# Reshaping an Antibody Interface, One Round at a Time

The target is protein-N(pi)-phosphohistidine–D-fructose phosphotransferase from Enterobacterales.

Target sequence: MDFNIVAVTACVSGVAHTYMAAERLEKVGHHEKWHLKVETQGALGVENRITAEDIARAEVVLLVTDIEIDDPHRFRGLRTIKTSIKSFLLQPQQIVEAVKSIMKKPVVYVELP

Starting antibody Fv, heavy chain (HC) and light chain (LC): VH: QVQLQHSGGGLEQPGGSLRISCAASGFTSSNYWVSWVRQAPGKGLQWVSTINQRGGTKHYADSVRGRFTVSRDTSKNMVYLQMNSLRVEDTALYYCVKDEGNDAFWGQGTLVTVSS VL: DIQMTQSPATLSVSPGETVTLSCRASQSVLFWLAWYRHKAGQAPMILVSGANRLASGAPARFSGSGYGTEFTLTITSLQSEDFAVYYCLQEYDDLFTFGQGTKVEVK

Predicted starting complex, target first:
């Protein structure tokens, strides 16, 4: 399915894991045919910032993070799936299953184990 | 403040019909799903039906499929359950449930009694 | 249909105790599991959604965990209003199903 998805990656140090998660998300999104935009909040600052226009089109927010992100309230009202970077890198299919299942649900915030 | 108001309950004979309704107050948005859940005397909770925010998706428990119809009027924040071909086993306290995803708000229920 | 089995059926405990209630699904429901508390004479109250997210009106002494087929609800420092029946509800498929309930009663 062609889902419109925005994602944020962020980790404590803001170094390799933030960018590894972003790269893996892009690969997953390409395979799944998602219309995906990934913002990174790392040592280089905020890159590829998700805009209000991106949010207006988005159907799901993916928070692949180990820390609180900047300006989380901008995603209020969107279906949200949160997972840690470690969990995502170890089991990327878990987030794919979650995306598919959440599309038929009300607006909800869920956190993967 | 969220409040859910039930109406339309009562006594009916087997084979009869009733329409029960639920009105939500304290919101300006209709962007929520509604479920009907019932509890027969001495029994647990049983899901009956769900309708999505626009009324385009409806689901029914097997025990009521073909007999009950859920509908909503989003302009009035009203949800209805039309119960046809009533059976004695439909006797229960019927709750409407406003499902906001991570929260759910229940009315106090309306009693439907089906007996000869 | 996805069947939800709760255990134990009845639990007798004293105020202030910590208790754990279990819910097992007949097939995976991912994280689509909610917990409810139902006190006699009142409408049910949601405690947990999404297996592990505390509902906005639920007391902090409640917590949920689980994924797939096995789920738990933990109540720390049990209060007088917690003597009630607890239900799990799966919301994974189009045919939502409640467990049969666990009654928590005073010892």
């Amino acid at each position: 399915m062609d889902f419109n998805i925005v994602a944020v990656t962020a980790c404590v140090s803001g170094v390799a894991h933030t960018y590894m998660a972003a790269e893996r998300l892009e690969k997953v999104g390409h395979h799944e045919k998602w219309h995906l935009k990934v913002e990174t909040q790392g040592a280089l600052g905020v890159e590829n910032r998700i805009t209000a226009e991106d949010i207006a089109r988005a159907e799901v927010v993916l928070l692949v993070t180990d820390i609180e992100i900047d300006d989380p309230h901008r995603f209020r009202g969107l279906r949200t799936i949160k997972t840690s970077i470690k969990s995502f890198l170890l089991q990327p299919q878990q987030i794919v299953e979650a995306v598919k299942s959440i599309m038929k649900k009300p607006v909800v915030y869920v956190e993967l184990p | 403040q969220v409040q859910l108001q039930h109406s339309g309950g009562g006594l009916e004979q087997p084979g009869g019909s009733l329409r029960i309704s639920c009105a939500a107050s304290g919101f300006t948005s209709s962007n929520y799903w509604v479920s009907w859940v019932r509890q027969a005397p001495g029994k647990g909770l049983q899901w009956v039906s769900t309708i999505n925010q626009r009324g385009g998706t409806k689901h029914y428990a097997d025990s009521v499929r073909g007999r009950f119809t859920v509908s909503r009027d989003t302009s009035k924040n009203m949800v209805y359950l039309q119960m046809n071909s009533l059976r004695v086993e439909d006797t229960a306290l019927y709750y409407c449930v406003k499902d906001e995803g991570n929260d759910a708000f229940w009315g106090q229920g309306t009693l439907v009694t089906v007996s000869s | 249909d996805i069947q939800m089995t709760q255990s134990p059926a009845t639990l007798s405990v004293s105020p202030g105790e910590t208790v754990t209630l279990s819910c097992r699904a007949s097939q995976s429901v991912l994280f689509w599991l909610a917990w409810y508390r139902h006190k006699a004479g009142q409408a049910p109250m949601i405690l947990v959604s999404g297996a592990n997210r505390l509902a906005s009106g639920a007391p902090a002494r409640f917590s949920g965990s689980g994924y797939g087929t096995e789920f738990t609800l933990t109540i720390t420092s049990l209060q007088s209003e917690d003597f009630a029946v607890y239900y799990c509800l799966q919301e994974y498929d189009d045919l939502f199903t409640f467990g049969q309930g666990t009654k928590v009663e005073v010892k």

Every structure and every verdict on binding below is computed by a model, not measured in a laboratory.

## The tip of CDR-H3 and the light-chain loops

Round 1 combines four mutations: HC D99G, HC N102T, LC L30N and LC N52S. Residues are numbered sequentially along each chain. In CDR-H3, HC N102 packs against V108 and Y109 on a target strand, and its side chain hydrogen-bonds to the backbone of Y109. HC D99 lightly contacts target P106. LC L30, in CDR-L1, grazes target E97 and S101, while the side chain of LC N52, in CDR-L2, hydrogen-bonds to the backbone of target E111. In the binder, this quartet is predicted to produce far looser binding than the reference, which stays as the starting design. The model finds no placement it trusts, so the new contacts are unknown and the blame cannot be divided.

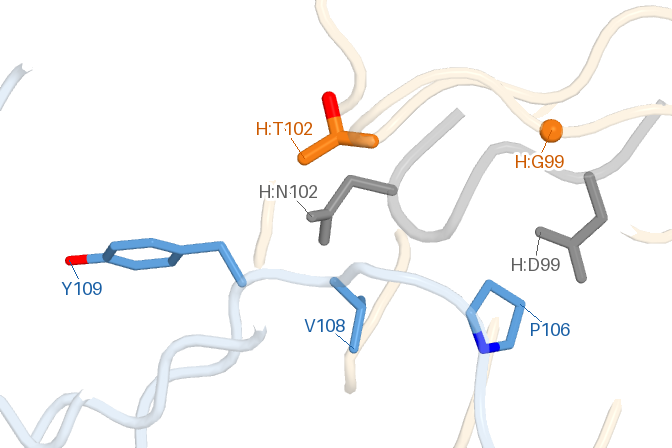
HC N102T and HC D99G near target P106, V108 and Y109, with the old side chains in gray, the new ones in orange and the target's residues in blue. Each close-up shows one of several predicted models, with close polar atoms joined by dashes; the description keeps to bonds found in a majority of the models.

Round 2 makes one mutation, HC N102V, at the same asparagine beside target V108 and Y109. Honestly, the N102V mutant looks like a large step backward in the prediction, and the reference is unchanged. No reliable placement emerges. One plausible factor is that valine's side chain cannot form the hydrogen bond that asparagine makes.

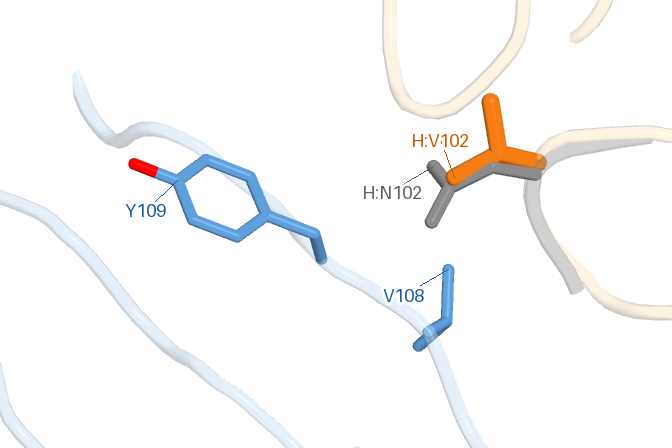
HC N102V beside target V108 and Y109.

Round 3 turns to the light chain with LC W32Y and LC Y92V. LC W32, in CDR-L1, hydrogen-bonds to target S101 and packs across S101, I102, K105 and V108, bridging a helix and a strand. LC Y92, in CDR-L3, uses its backbone to hydrogen-bond to target K105. For binding to the target, the pair is predicted to be severely harmful, so the reference stays. Again the new pose is unresolved. Tyrosine is smaller than tryptophan and may cover less of this broad patch, but Y92V changes too, and the two effects are not separated.

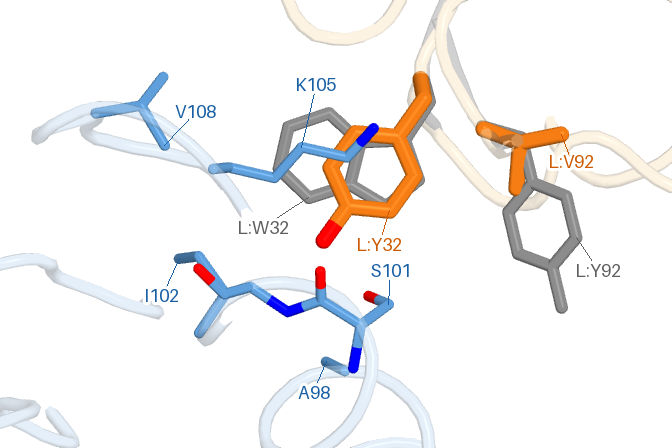
LC W32Y and LC Y92V near target A98, S101, I102, K105 and V108.

Round 4 returns to CDR-H3 with HC N102K, again replacing the asparagine that touches target V108 and Y109. In the binder, N102K is expected to produce much looser binding than the reference, which is kept. The model does not settle on a pose. Lysine brings length and a positive charge to a spot held by a shorter, neutral side chain, a likely source of trouble.

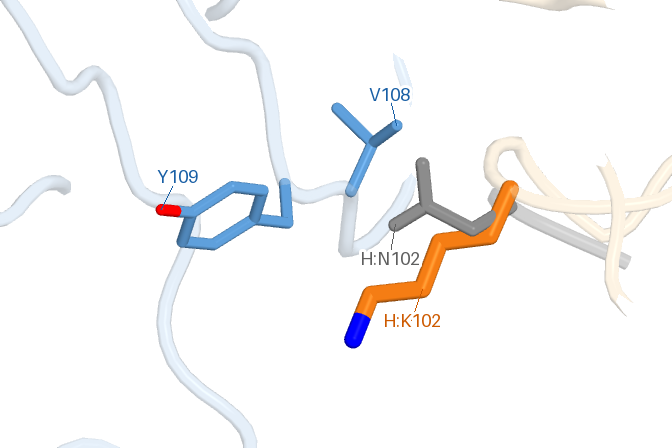
HC N102K beside target V108 and Y109.

Round 5 groups HC G101E, HC N102S, LC L30V and LC N52H. HC G101 makes only slight contact with target P106, V107 and V108; the other three positions hold the same contacts as in round 1. Honestly, the quadruple mutant looks like a large step backward by the model's estimate, and the reference does not move. With no dependable pose, the contacts cannot explain why. Glutamate does put a bulky charge where glycine had no side chain, but any of the four could be responsible.

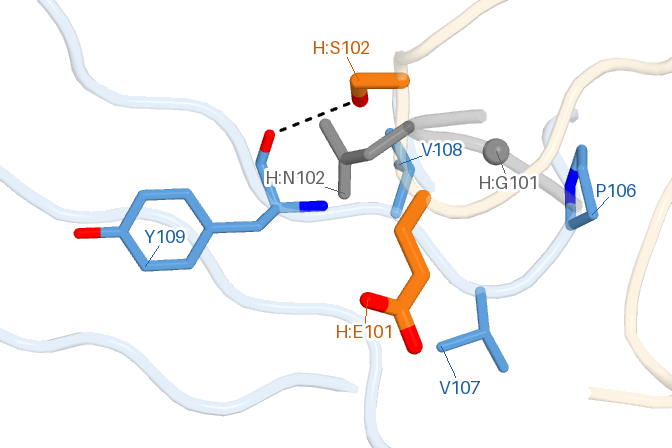
HC N102S and HC G101E near target P106, V107, V108 and Y109.

## CDR-H1 and its surroundings

Round 6 combines HC N31L, HC E100I, LC F31Y and LC E91D. HC N31, in CDR-H1, and HC E100, in CDR-H3, each lightly contact target V107. LC F31 packs on target A98, V110 and L112, and the backbone of LC E91 hydrogen-bonds to target K105. For binding to the target, this set is predicted to be strongly harmful; the reference stands. The pose is unresolved, and the four changes cannot be told apart.

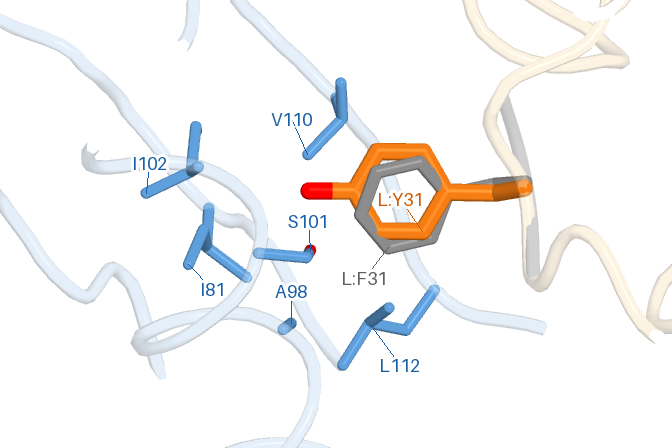
LC F31Y near target I81, A98, S101, I102, V110 and L112.

Round 7 changes CDR-H1 twice, with HC N31D and HC W33Y. N31 only grazes target V107, whereas W33 packs on target K104, K105 and P106. In the binder, the pair is predicted to produce tighter binding than the reference, and so becomes the new reference. D31 now packs on target P106 and V107, and its side chain hydrogen-bonds to the backbone of V107. Y33 keeps P106 and hydrogen-bonds to the backbone of K104, though the LC Y92 backbone bond to K105 disappears. The firmer hold of D31 probably helps, but the two mutations are not tested apart.

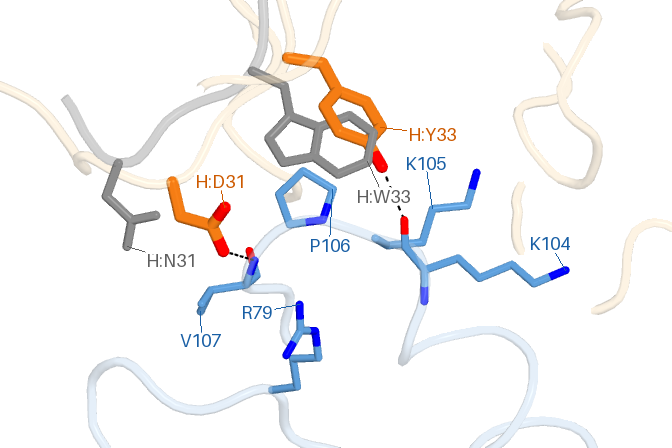
HC W33Y and HC N31D near target R79, K104, K105, P106 and V107.

Round 8 builds on that design with HC D31Q and HC E100I. D31 has its new contacts with target P106 and V107, and E100 sits at the edge of V107. Honestly, the double mutant looks like a large step backward in the prediction, and the reference remains. No trustworthy pose is available. Both mutations remove a negative charge near a target surface that carries R79, K104 and K105, which may be part of the reason.

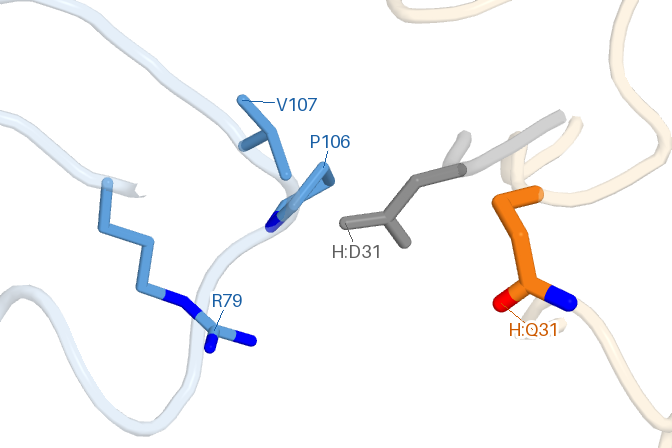
HC D31Q near target R79, P106 and V107.

Round 9 spreads out, with HC Y33D, HC N102M, LC R53F and LC F96Q. Y33 touches target P106 and the K104 backbone; N102 packs on V108 and bonds to the Y109 backbone; LC R53, in CDR-L2, packs on Y109; LC F96, in CDR-L3, grazes K105. For binding to the target, the combination is predicted to be severely harmful, so it is dropped. The new contacts are unresolved, and no single mutation can be held responsible.

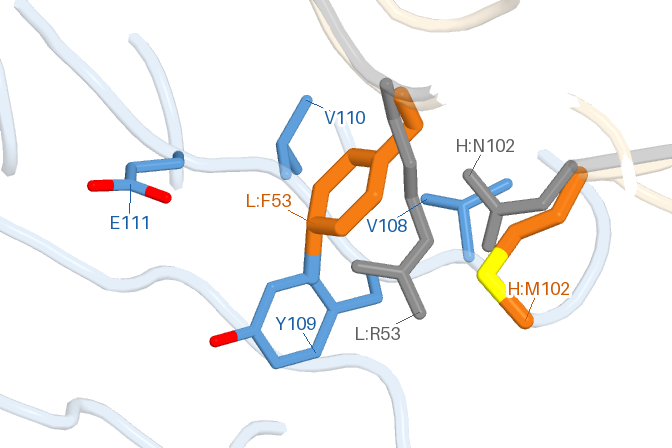
HC N102M and LC R53F near target V108, Y109, V110 and E111.

## CDR-L1, with CDR-H1 revisited

Round 10 isolates LC L30G. In the current reference, L30 packs on target E97, on a helix. In the binder, L30G is predicted to produce far looser binding than the reference, which is retained. G30 has no lasting contact with the target, and LC W32 gains packing on V110 without making up for it. Glycine has no side chain to cover E97, the simplest explanation.

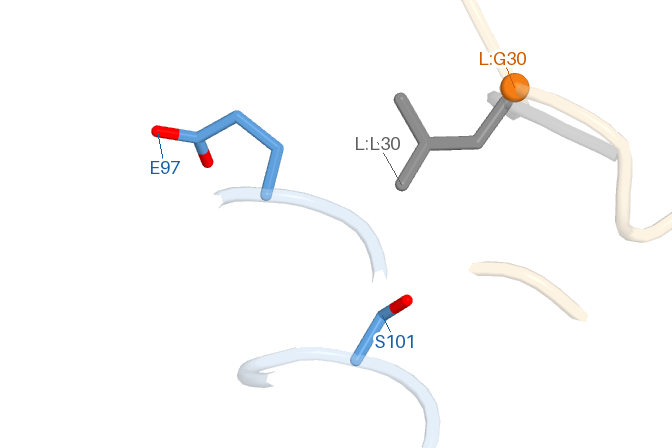
LC L30G near target E97 and S101.

Round 11 isolates HC D31E, at the residue that packs on target P106 and V107 and bonds to the V107 backbone. Honestly, the D31E mutant looks like a step backward in the model, a plain one, and the reference stays. E31 only skims P106 and V107, and the hydrogen bond is gone. Since the charge is unchanged, the longer side chain seems to fit less well.

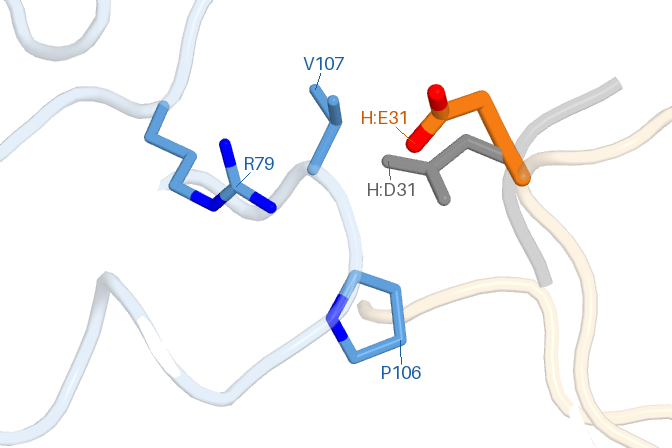
HC D31E near target R79, P106 and V107.

Round 12 isolates LC F31V, replacing the phenylalanine that packs on target A98, V110 and L112. For binding to the target, F31V is predicted to be beneficial, and it joins the reference. V31 keeps V110 and L112 but gives up A98, while neighboring LC W32 gains packing on V110. The smaller hydrophobic side chain may leave the tryptophan more room.

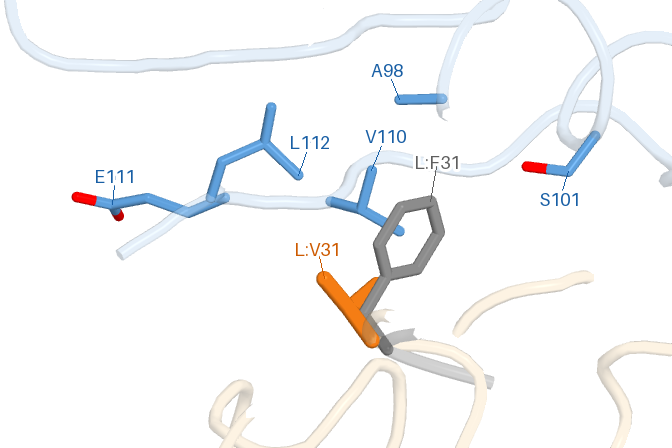
LC F31V near target A98, S101, V110, E111 and L112.

## Changes across both chains

Round 13 combines HC K58T, HC D99S, LC R53I and LC E91Y. K58, in CDR-H2, has no lasting target contact; D99 lightly contacts target P106; R53 packs on Y109; E91 holds K105 through its backbone. In the binder, the set is predicted to produce tighter binding than the reference, and all four mutations are carried forward. I53 packs on both Y109 and E111, Y91 keeps the backbone bond, and LC Y92 regains its own to K105. HC N102 loses its packing on V108, and S99 its touch on P106. A hydrophobic side chain at LC 53 suits Y109, but the gain belongs to the group.

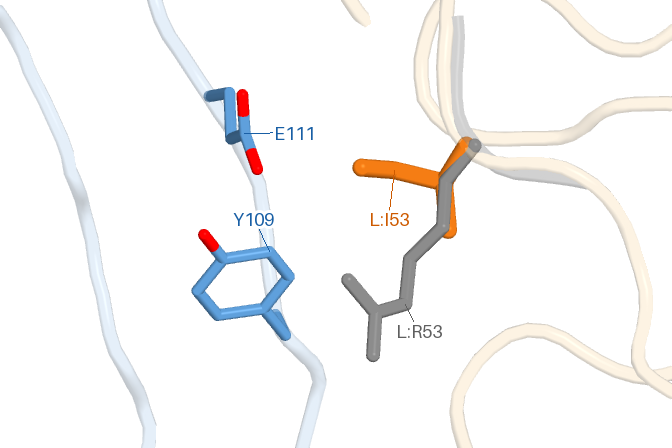
LC R53I near target Y109 and E111.

Round 14 tries HC Y33K, LC L30K, LC V31A and LC Y91W. Y33 packs on target P106, L30 on E97 and V31 on V110, while the Y91 backbone bonds to K105. Honestly, this quadruple mutant looks like a large step backward as modelled, and the reference is kept. Its pose is unresolved. HC Y33K places a positive charge near K104 and K105, a possible cost among four inseparable changes.

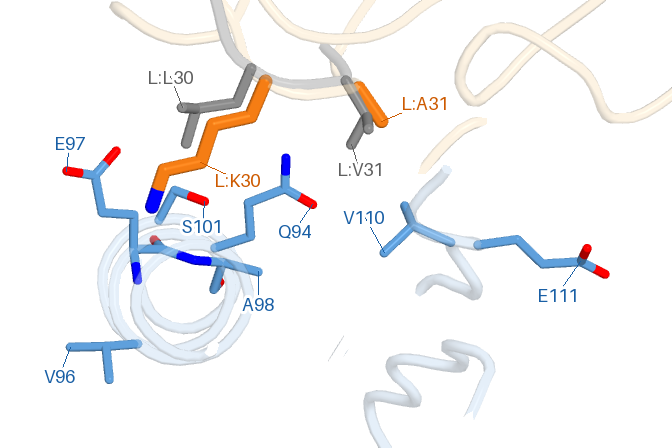
LC L30K and LC V31A near target Q94, V96, E97, A98, S101, V110 and E111.

## CDR-H3 and CDR-L2 against the target strand

Round 15 pairs HC N102R with LC L30K. N102 now only hydrogen-bonds to the backbone of target Y109, and L30 packs on E97. For binding to the target, the pair is predicted to be severely harmful, leaving the reference as it was. R102 packs on Y109, K30 forms a salt bridge with E97, and HC R54 forms one with target E59. Yet LC W32 loses its hydrogen bond to S101 and its packing on V108, and HC D31 loses P106. The new charge pairs apparently do not repay those losses.

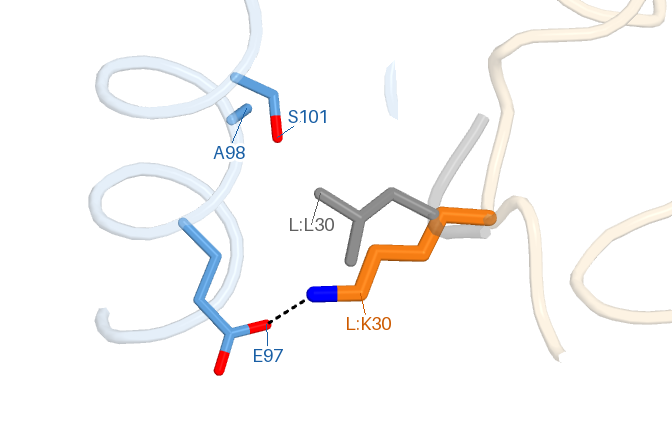
LC L30K near target E97, A98 and S101.

Round 16 pairs HC N102Y with LC Y91I, at the Y109 backbone bond and the K105 backbone bond. In the binder, this pair is predicted to produce far looser binding than the reference, which holds. Y102 packs on Y109 but loses the hydrogen bond; I91 keeps its backbone bond, and LC V31 adds packing on L112. These contacts do not account for so large a drop.

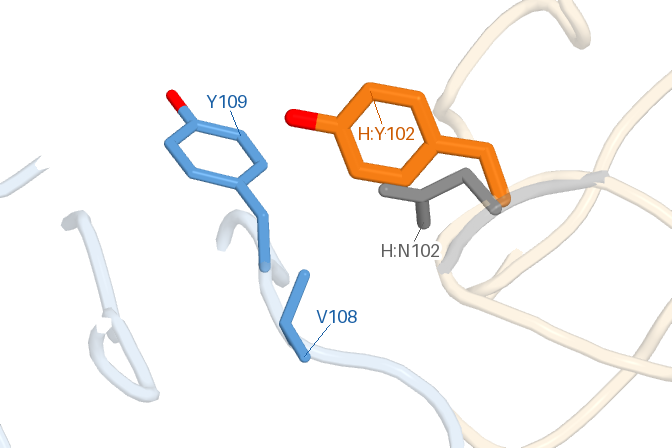
HC N102Y beside target V108 and Y109.

Round 17 isolates HC N102S at the same CDR-H3 position. Honestly, the N102S mutant looks like a wash in the prediction, and the reference keeps its asparagine. S102 makes only slight contact with target V108 and Y109, without the hydrogen bond. In this design, then, losing that bond is not enough to weaken predicted binding, perhaps because serine is small and polar.

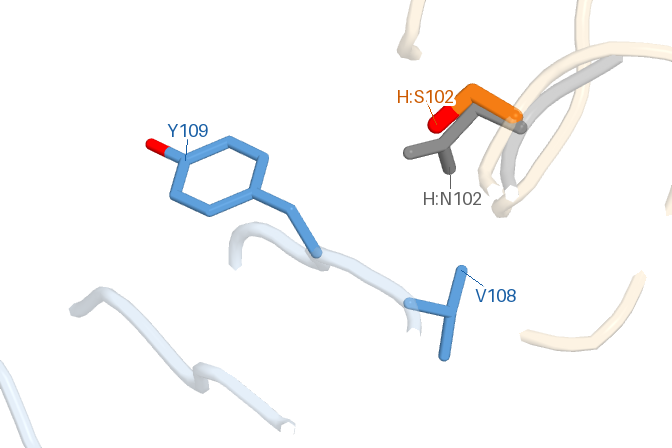
HC N102S beside target V108 and Y109.

Round 18 pairs LC N52S with LC I53R in CDR-L2. N52 hydrogen-bonds to the backbone of target E111, and I53 packs on Y109 and E111. For binding to the target, the pair is predicted to be harmful, and the reference is unchanged. S52 only grazes E111, and R53 packs on Y109 alone. Weaker contact with E111 is a reasonable explanation, though the two mutations share it.

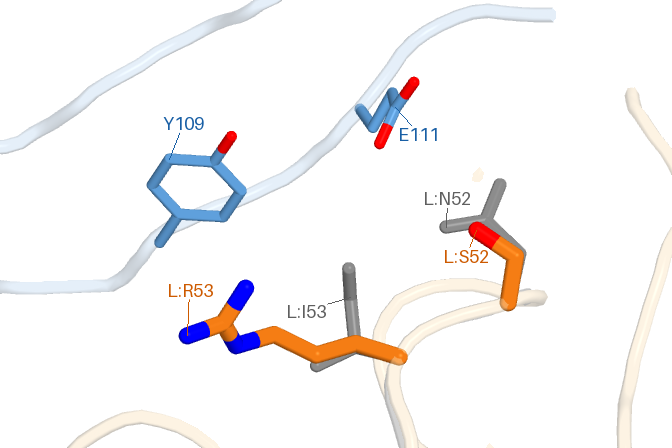
LC I53R and LC N52S near target Y109 and E111.

## What this target wants from a binder

The best design overall is the one formed in round 13, predicted to bind far better than the start. It carries HC N31D, W33Y, K58T and D99S, with LC F31V, R53I and E91Y.

Final design, HC and LC: VH: QVQLQHSGGGLEQPGGSLRISCAASGFTSSDYYVSWVRQAPGKGLQWVSTINQRGGTTHYADSVRGRFTVSRDTSKNMVYLQMNSLRVEDTALYYCVKSEGNDAFWGQGTLVTVSS VL: DIQMTQSPATLSVSPGETVTLSCRASQSVLVWLAWYRHKAGQAPMILVSGANILASGAPARFSGSGYGTEFTLTITSLQSEDFAVYYCLQYYDDLFTFGQGTKVEVK

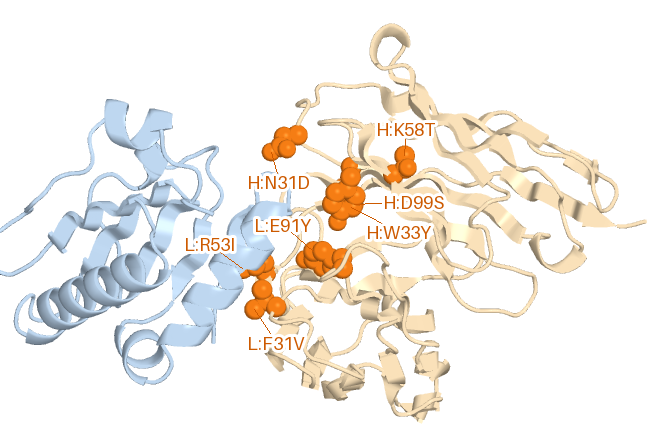
The whole final complex, with the target in pale blue, the binder in pale orange and the side chains that differ from the start as orange spheres.

The predictions favor a short, acidic side chain at HC 31, where aspartate reaches target P106 and V107. Glutamate alone is worse, and glutamine fails alongside another change. At HC 33, tyrosine on P106 belongs to the best design, but its own share is untested.

In CDR-L1, leucine at LC 30 should stay over E97: glycine alone is very costly, and lysine fails in company despite a salt bridge. Valine is favored over phenylalanine at LC 31, against V110 and L112. Tryptophan at LC 32 is the broadest contact and worth keeping, though its only replacement came with a second mutation.

In CDR-L2, asparagine at LC 52 and a hydrophobic residue at LC 53 look suited to Y109 and E111, with the evidence for each still entangled. LC 91 and 92 hold K105 through their backbones, so loop shape may matter there as much as side chain.

At HC 102, keep a small polar residue: asparagine and serine score alike in the later design. Valine and lysine alone are very costly in the starting one, and larger replacements fail in company. The broader caution is to avoid trading snug, established contacts for new charge or bulk.